# Designing a minibinder for a zinc/iron-chelating domain protein

The target is a zinc/iron-chelating domain-containing protein from Spirochaetaceae.

Target sequence: MSNFYKKGLQFSCTQCGHCCRHDPGYVFLSEADVRQAFEFLSLPEEEFLKKYCRIVDVGFFKKVSLQEKSNYDCIFWQDGVGCAIYEARPLQCRSYPFWPAIMDSEESWVEEAKQCPGMNRGEVHSEKAIESWLGRMEREKPYKP

Starting binder: MKELQKRIEKVFDILDVDKEKAKEFLRGFMKQLEESGGSAKLQFDALFLLRDVADELEEKLEEGEYPAETYDEAEEEIDKAREELKRLMNQ

Co-folded model of the target and the binder:
Amino acid sequence: MSNFYKKGLQFSCTQCGHCCRHDPGYVFLSEADVRQAFEFLSLPEEEFLKKYCRIVDVGFFKKVSLQEKSNYDCIFWQDGVGCAIYEARPLQCRSYPFWPAIMDSEESWVEEAKQCPGMNRGEVHSEKAIESWLGRMEREKPYKP
Amino acid sequence: MKELQKRIEKVFDILDVDKEKAKEFLRGFMKQLEESGGSAKLQFDALFLLRDVADELEEKLEEGEYPAETYDEAEEEIDKAREELKRLMNQ
Repeated sequence: MSNFYKKGLQFSCTQCGHCCRHDPGYVFLSEADVRQAFEFLSLPEEEFLKKYCRIVDVGFFKKVSLQEKSNYDCIFWQDGVGCAIYEARPLQCRSYPFWPAIMDSEESWVEEAKQCPGMNRGEVHSEKAIESWLGRMEREKPYKP
Repeated sequence: MKELQKRIEKVFDILDVDKEKAKEFLRGFMKQLEESGGSAKLQFDALFLLRDVADELEEKLEEGEYPAETYDEAEEEIDKAREELKRLMNQ
């Protein structure tokens, strides 16, 4: 059944770093993500893009993603501190763990929870709130470089 | 993984996009996805990219850049790619 979260699910981020670290990938940014980030950092938009972002040319169009360190950590991850822009996290990061792949089944949720100590603890997120996160990811306008 | 890649490559062929850059990116992305064992992050990225391709195609159709027939063909392959990705998430 695709709706194992009908009664809601518990999650509160502990800033353990699991979703910020060690896995190659992308944090593609929306227009709102870019604005929130450069405003939080008190930087001009262009400086934020140069210092912390990379252009990803997918051939058909171009995307903007956060940079990664050589070990695939997010450029904003700081050991002992957490995410340097936590309050202005991009939508992808703010919506974790309510991602399609994780919400596909209870088994997917259980597997992810093995690596994220904030899952099954803390705040209860209702079915409606979870569905809202999933829907918002579909509506956000990607940043066009 | 190879089936997903084939579906996406068909979209590039149908649209006659500059294939060299697109195929280079796709190859690298699929390699990362395979090496990670299908990580939730890369699956998120894949879904996001497929949505963006579909959105870009709709914009180009609205502007008259592609015939409706070409759009329909590309959209069908995008839908197949989405279904293949969904199948991989269930593994």

All structures and binding effects here are computed predictions, not experimental measurements.

## 1. Phe44 and Arg51

What happens when the binder's phenylalanine 44 becomes threonine and arginine 51 becomes histidine? In helix 3, Phe44 rests against the target's Gln92, Trp99, Pro100 and Met137, while Arg51 hydrogen-bonds to the backbone of Met137 and Glu138.

Predicted binding is unchanged, and the starting design remains the current lead. Thr44 keeps only Trp99 and His51 just grazes Glu138, so neither original side chain seems essential.

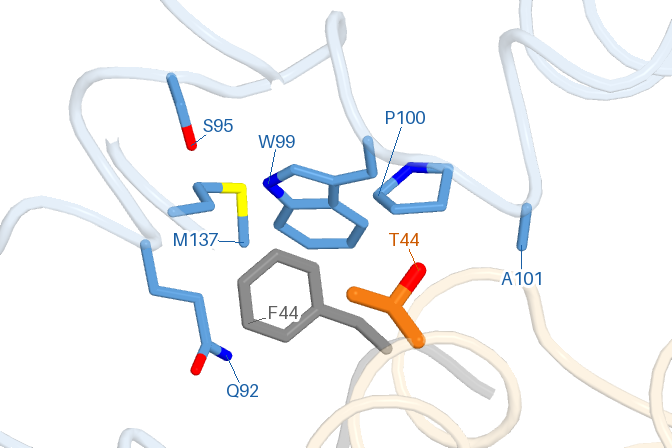
Phenylalanine 44 (gray) to threonine (orange), with target residues including Gln92, Trp99 and Met137 in blue. Only one of the repeated predictions is pictured each time, with dashes for its possible hydrogen bonds; the text goes by what most predictions agree on, which may be fewer bonds.

## 2. Phe25 and Gln32

How does helix 2 respond to phenylalanine 25 to glutamate and glutamine 32 to phenylalanine? Phe25 lies against the target's Tyr26, Val56 and Val58, and Gln32 against Pro24.

The mutant ranks worse. Phe32 still meets Pro24, but Glu25 retains only Val58. A charge on this greasy patch is a plausible cause, though either mutation could contribute.

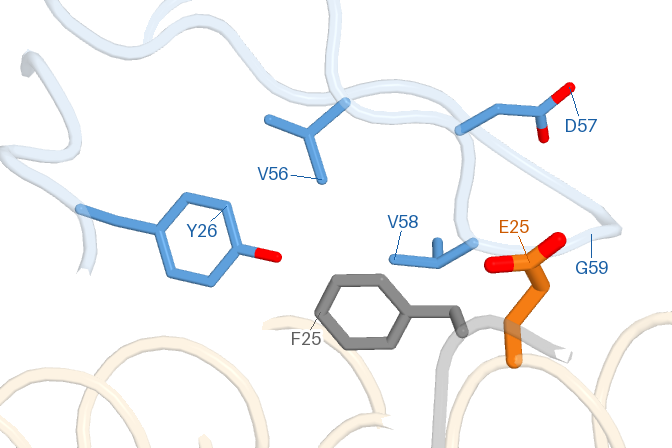
Phenylalanine 25 to glutamate, beside the target's Tyr26, Val56 and Val58.

## 3. Asp45 and Asp52

What about aspartate 45 to methionine with aspartate 52 to leucine? Asp45 touches the target's Tyr26 and Phe28 and hydrogen-bonds to the Tyr26 backbone. Asp52 touches Phe61 and forms a salt bridge with Lys63.

The pair is predicted to be severely damaging, and the binder can no longer be placed reliably. Neither replacement can pair with a lysine, and methionine may crowd its site, but the effects cannot be separated.

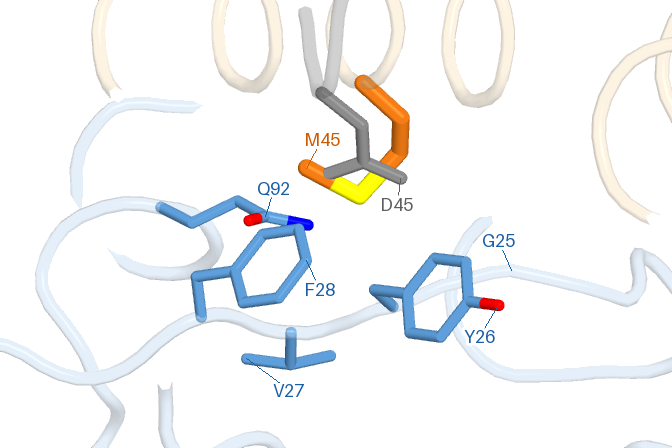
Aspartate 45 to methionine, near the target's Tyr26 and Phe28.

## 4. Lys21 and Asp45

What follows from lysine 21 to arginine and aspartate 45 to tyrosine? Lys21, in helix 2, contacts the target's Asp57 and Gly59, while Asp45 holds the Tyr26 backbone.

A weaker binder is expected. Arg21 gains a salt bridge to Asp57 and a hydrogen bond to the Gly59 backbone. Tyr45 loses its backbone bond, and the binder's Lys41 and Leu42 leave the target's Gly25, hinting that the ring is too bulky.

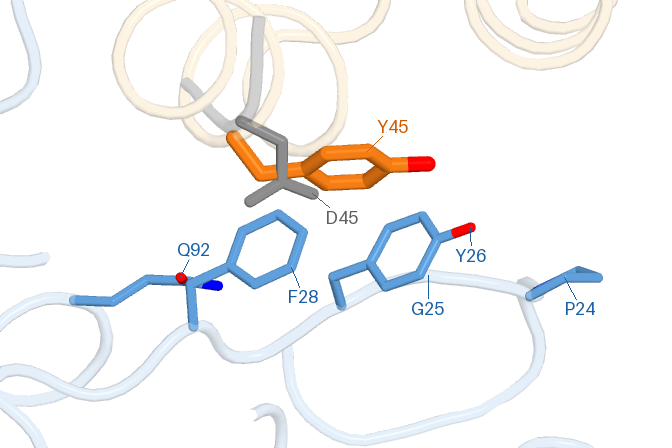
Aspartate 45 to tyrosine, with the target's Gly25, Tyr26 and Phe28.

## 5. Glu56

What does a charge reversal, glutamate 56 to lysine, do? This helix 3 residue leans on the target's Phe60 and Phe61 and pairs with Lys144.

It is predicted to be harmless, but is not kept. Lys56 loses the salt bridge yet still touches both rings, suggesting that the charge pairing is dispensable.

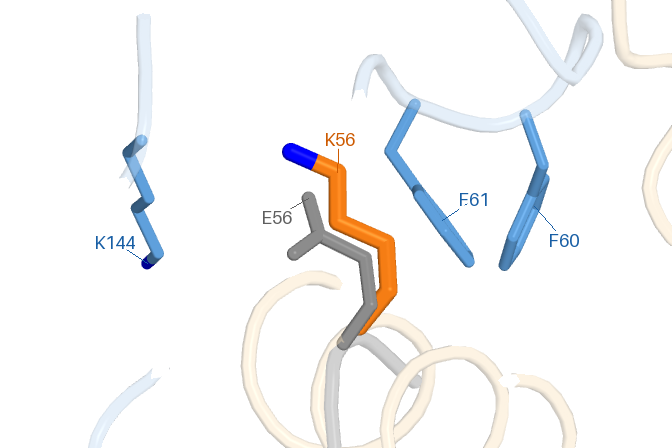
Glutamate 56 to lysine, alongside the target's Phe60, Phe61 and Lys144.

## 6. Asp45

How does aspartate 45 to tryptophan fare alone? The aspartate sits against the target's Tyr26 and Phe28.

Predicted binding is reduced. Trp45 abandons both for Gln92 and Trp99, and the binder's Lys41 and Leu42 again lose the target's Gly25. There is probably too little room for a large side chain.

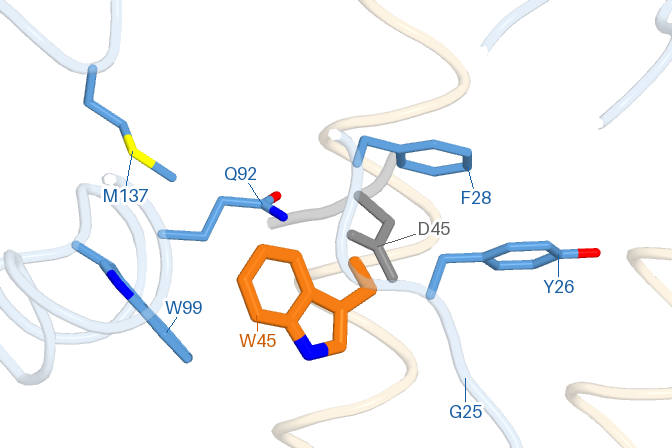
Aspartate 45 to tryptophan, among the target's Tyr26, Phe28, Gln92 and Trp99.

## 7. Gln32

What is the effect of glutamine 32 to glutamate? The glutamine rests on the target's Pro24.

The mutation is predicted to be advantageous and gives a new current lead. Glu32 has no lasting partner, so its own contacts do not explain the gain. Elsewhere, the binder's Phe12 and Ala22 replace Leu15 against the target's Phe60, and Lys41 hydrogen-bonds to the Asp23 backbone.

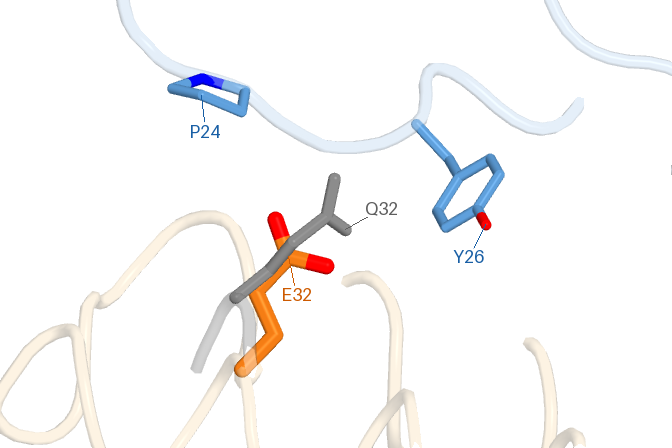
Glutamine 32 to glutamate, near the target's Pro24 and Tyr26.

## 8. Met89 and Asn90

What changes with methionine 89 to leucine and asparagine 90 to leucine? In the current lead, Met89 of helix 4 meets the target's Met137 and Glu138, while Asn90 only brushes Glu138.

Predicted binding holds steady, so the current lead stays. Leu89 keeps the same partners and Leu90 finds none, consistent with one hydrophobic side chain standing in for another at 89.

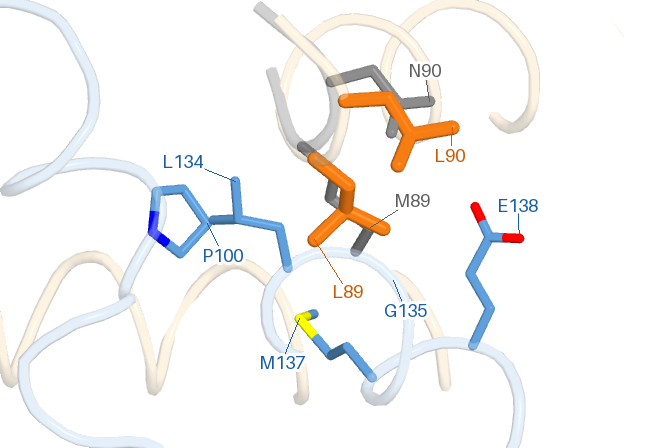
Methionine 89 and asparagine 90 to leucines, by the target's Met137 and Glu138.

## 9. Lys41 and Val53

How do lysine 41 to histidine and valine 53 to isoleucine compare? Lys41 touches the target's Asp23, Gly25 and Trp99, and Val53 touches Phe60 and Phe61.

The pair is predicted to be tolerated, without displacing the current lead. His41 hydrogen-bonds to Asp23, Gln92 and the Tyr26 backbone but loses Trp99, while Ile53 adds Val58. Gains and losses may cancel.

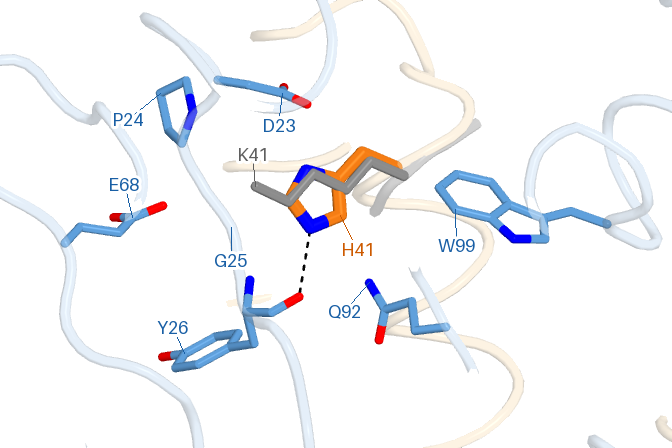
Lysine 41 to histidine, with the target's Asp23, Tyr26, Gln92 and Trp99.

## 10. Asp18 and Phe25

Where do aspartate 18 to glutamate and phenylalanine 25 to glutamine lead? Asp18, in a loop, skims the target's Gly59, while Phe25 covers Val56 and Val58.

This mutant is expected to be a weaker binder. Glu18 only grazes Phe60, and Gln25 trades Val56 for Gly59. Both polar replacements at 25 lose Val56, suggesting a hydrophobic preference, although neither is tested alone.

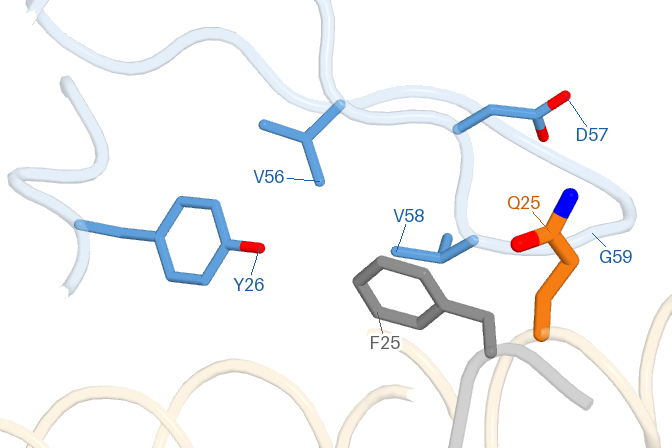
Phenylalanine 25 to glutamine, facing the target's Val56, Val58 and Gly59.

## 11. Leu47

What does leucine 47 to aspartate do? Leu47, in helix 3, sits against the target's Pro100 and Met137.

Predicted binding is sharply reduced. Asp47 scarcely reaches Pro100, and the binder's Met89 loses the target's Met137 and Glu138. A short, charged side chain probably disrupts this hydrophobic cluster.

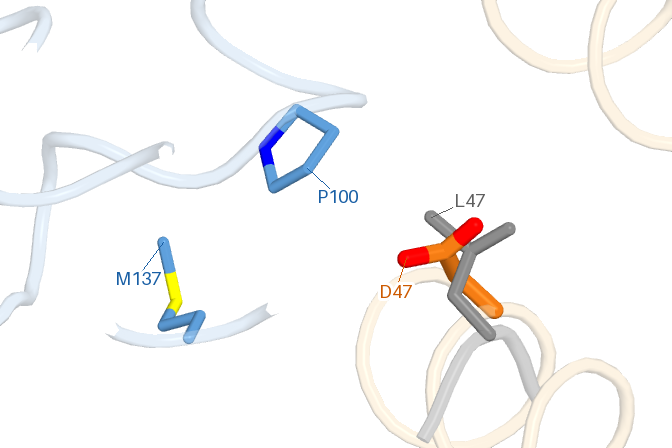
Leucine 47 to aspartate, next to the target's Pro100 and Met137.

## 12. Phe44, Leu47 and Gln91

What comes of phenylalanine 44 to leucine, leucine 47 to phenylalanine and glutamine 91 to methionine? Phe44 contacts the target's Gln92, Trp99 and Met137, and Leu47 contacts Pro100 and Met137. The terminal Gln91 brushes Pro100 and Asp104.

The trio is predicted to be harmless but is not adopted. Leu44 keeps its partners, Phe47 shifts to Glu138, and Met91 skims that same residue. The cluster seems able to rearrange while it stays hydrophobic.

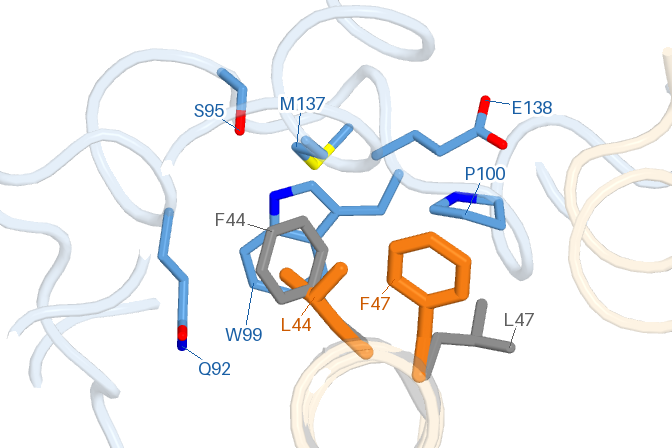
Phenylalanine 44 to leucine and leucine 47 to phenylalanine, near the target's Trp99, Pro100 and Met137.

## 13. Phe12, Asp52 and Gln91

What if phenylalanine 12 becomes tryptophan, aspartate 52 lysine and glutamine 91 phenylalanine? Phe12, in helix 1, meets the target's Phe60. Asp52 touches Phe61 and Pro142 and pairs with Lys63, while Gln91 makes only glancing contact.

The mutant ranks far worse, with no trustworthy bound arrangement. Repulsion between Lys52 and the target's Lys63 is a reasonable suspect, but the other mutations may share the blame.

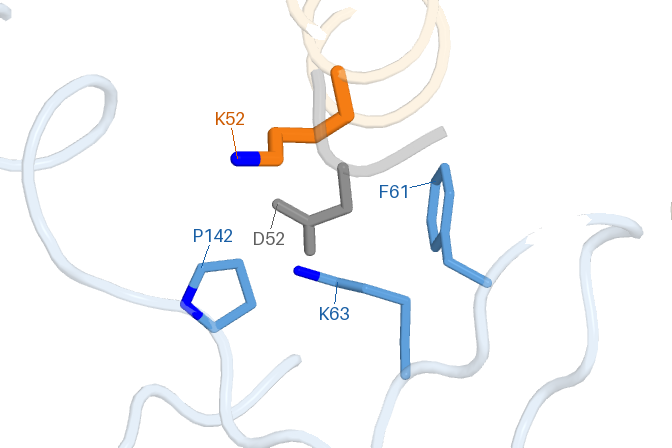
Aspartate 52 to lysine, with the target's Phe61, Lys63 and Pro142.

## 14. Asp45 and Phe48

How do aspartate 45 to alanine and phenylalanine 48 to aspartate play out? Asp45 lies against the target's Tyr26 and Phe28, hydrogen-bonding to Gln92 and the Tyr26 backbone. Phe48, a turn along the helix, touches Phe28 and Met137.

Predicted binding is improved, and this becomes the current lead. Ala45 keeps both rings without the hydrogen bonds, while Asp48 lightly touches Phe28, Lys63 and Met137. The binder's Leu42 now reaches the target's Gly25 and Tyr26, so smaller side chains may let the helix settle closer. Neither mutation can take sole credit.

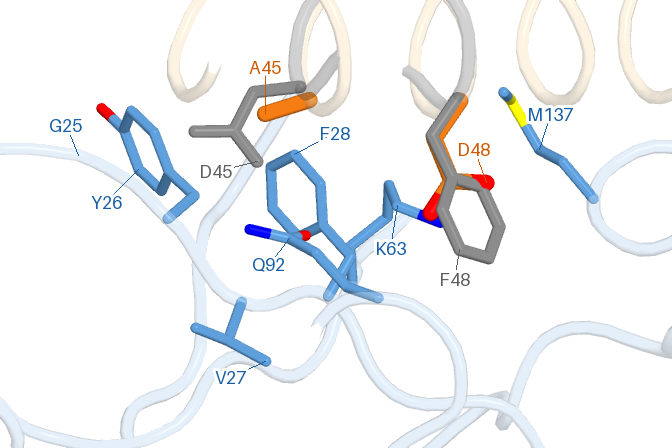
Aspartate 45 to alanine and phenylalanine 48 to aspartate, by the target's Tyr26, Phe28 and Lys63.

## 15. Leu47, Glu56 and Gln91

What results from leucine 47 to arginine, glutamate 56 to aspartate and glutamine 91 to methionine? Leu47 rests on the target's Pro100, Glu56 meets Phe60, Phe61 and Lys144, and Gln91 has no regular partner.

The combination is predicted to be very harmful. Arg47 still touches Pro100, Asp56 loses the Lys144 salt bridge, and Met91 skims Pro100, Met103 and Asp104. Losing that bridge and introducing Met91 are each tolerated in earlier mutants, making charge at 47 the likeliest cause.

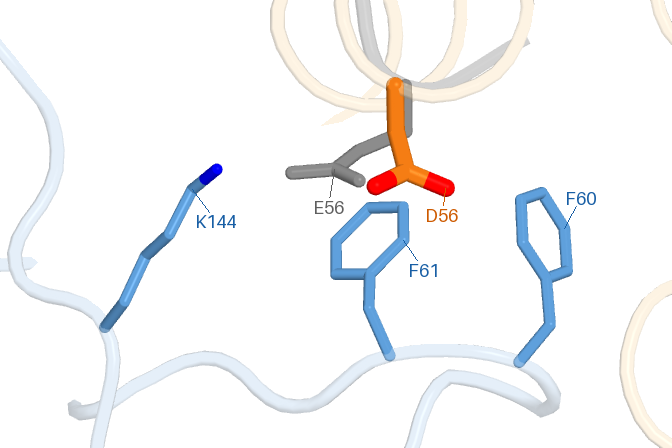
Glutamate 56 to aspartate, beside the target's Phe60, Phe61 and Lys144.

## 16. Phe29 and Arg51

How about phenylalanine 29 to tryptophan with arginine 51 to glutamine? Phe29, in helix 2, contacts the target's Tyr26 and Phe28. Arg51 touches Met137 and Glu138, hydrogen-bonding to the Met137 backbone.

Predicted binding falls. Trp29 keeps both rings, Gln51 retains only Glu138, and the binder's Leu42 loses the target's Tyr26. Since His51 gives up the backbone bond without penalty in mutant 1, crowding by tryptophan may be involved.

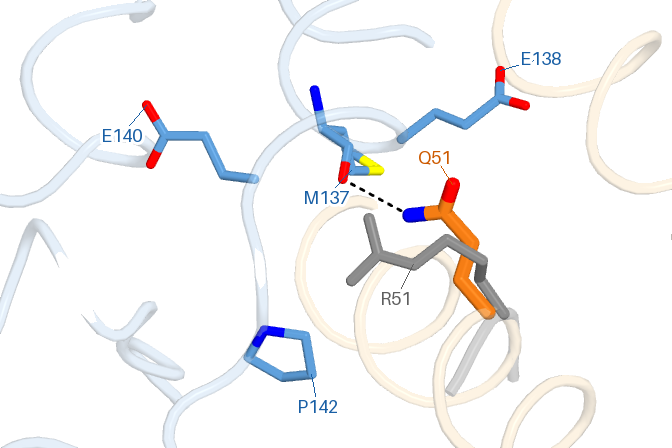
Arginine 51 to glutamine, near the target's Met137 and Glu138.

## 17. Leu15, Leu42 and Ala81

What do leucine 15 to valine, leucine 42 to phenylalanine and alanine 81 to isoleucine bring? Leu42 touches the target's Gly25 and Tyr26, while Leu15 in a loop and Ala81 in helix 4 make no sustained target contact.

A stronger binder is expected, and it becomes the current lead. Phe42 keeps the same partners, and Val15 and Ile81 still have none. The binder's Glu32 now hydrogen-bonds to the target's Tyr26, and Asp48 forms a salt bridge with Lys63. The ring may fit better over the glycine, though the other mutations could help by adjusting the fold.

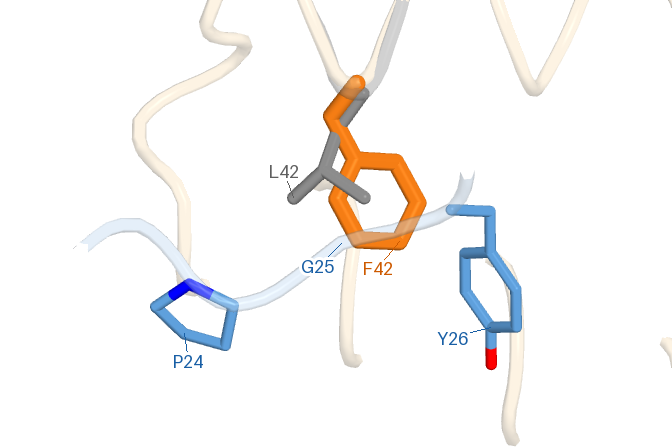
Leucine 42 to phenylalanine, against the target's Pro24, Gly25 and Tyr26.

## What the predictions favor

The best design is mutant 17, which carries Val15, Glu32, Phe42, Ala45, Asp48 and Ile81. It ranks far better than the start and has a confidently predicted interface.

Its sequence: MKELQKRIEKVFDIVDVDKEKAKEFLRGFMKELEESGGSAKFQFAALDLLRDVADELEEKLEEGEYPAETYDEAEEEIDKIREELKRLMNQ

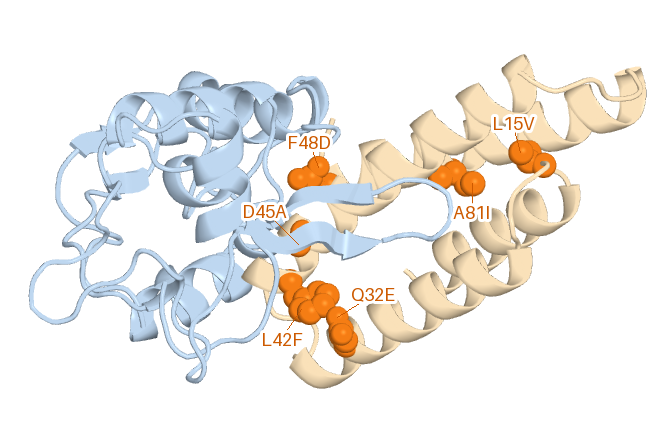
The final complex, with the target pale blue, the binder pale orange and mutated side chains as orange spheres.

Helix 3 carries most of the interface, supported by helix 2. The predictions favor hydrophobic binder residues at 47, against the target's Pro100 and Met137, and probably at 25, against Val56 and Val58. Around the target's Gly25, Tyr26 and Phe28, the best arrangement is a small residue at binder position 45, phenylalanines at 29 and 42, and glutamate at 32. Aspartates at 48 and 52 complement the target's Lys63, although neither is tested alone.

Binder positions 41, 44, 53, 56 and 89 appear more forgiving. The predictions argue against bulk at 45, either charge at 47 and, less certainly, polar residues at 25 or the loss of the acid at 52.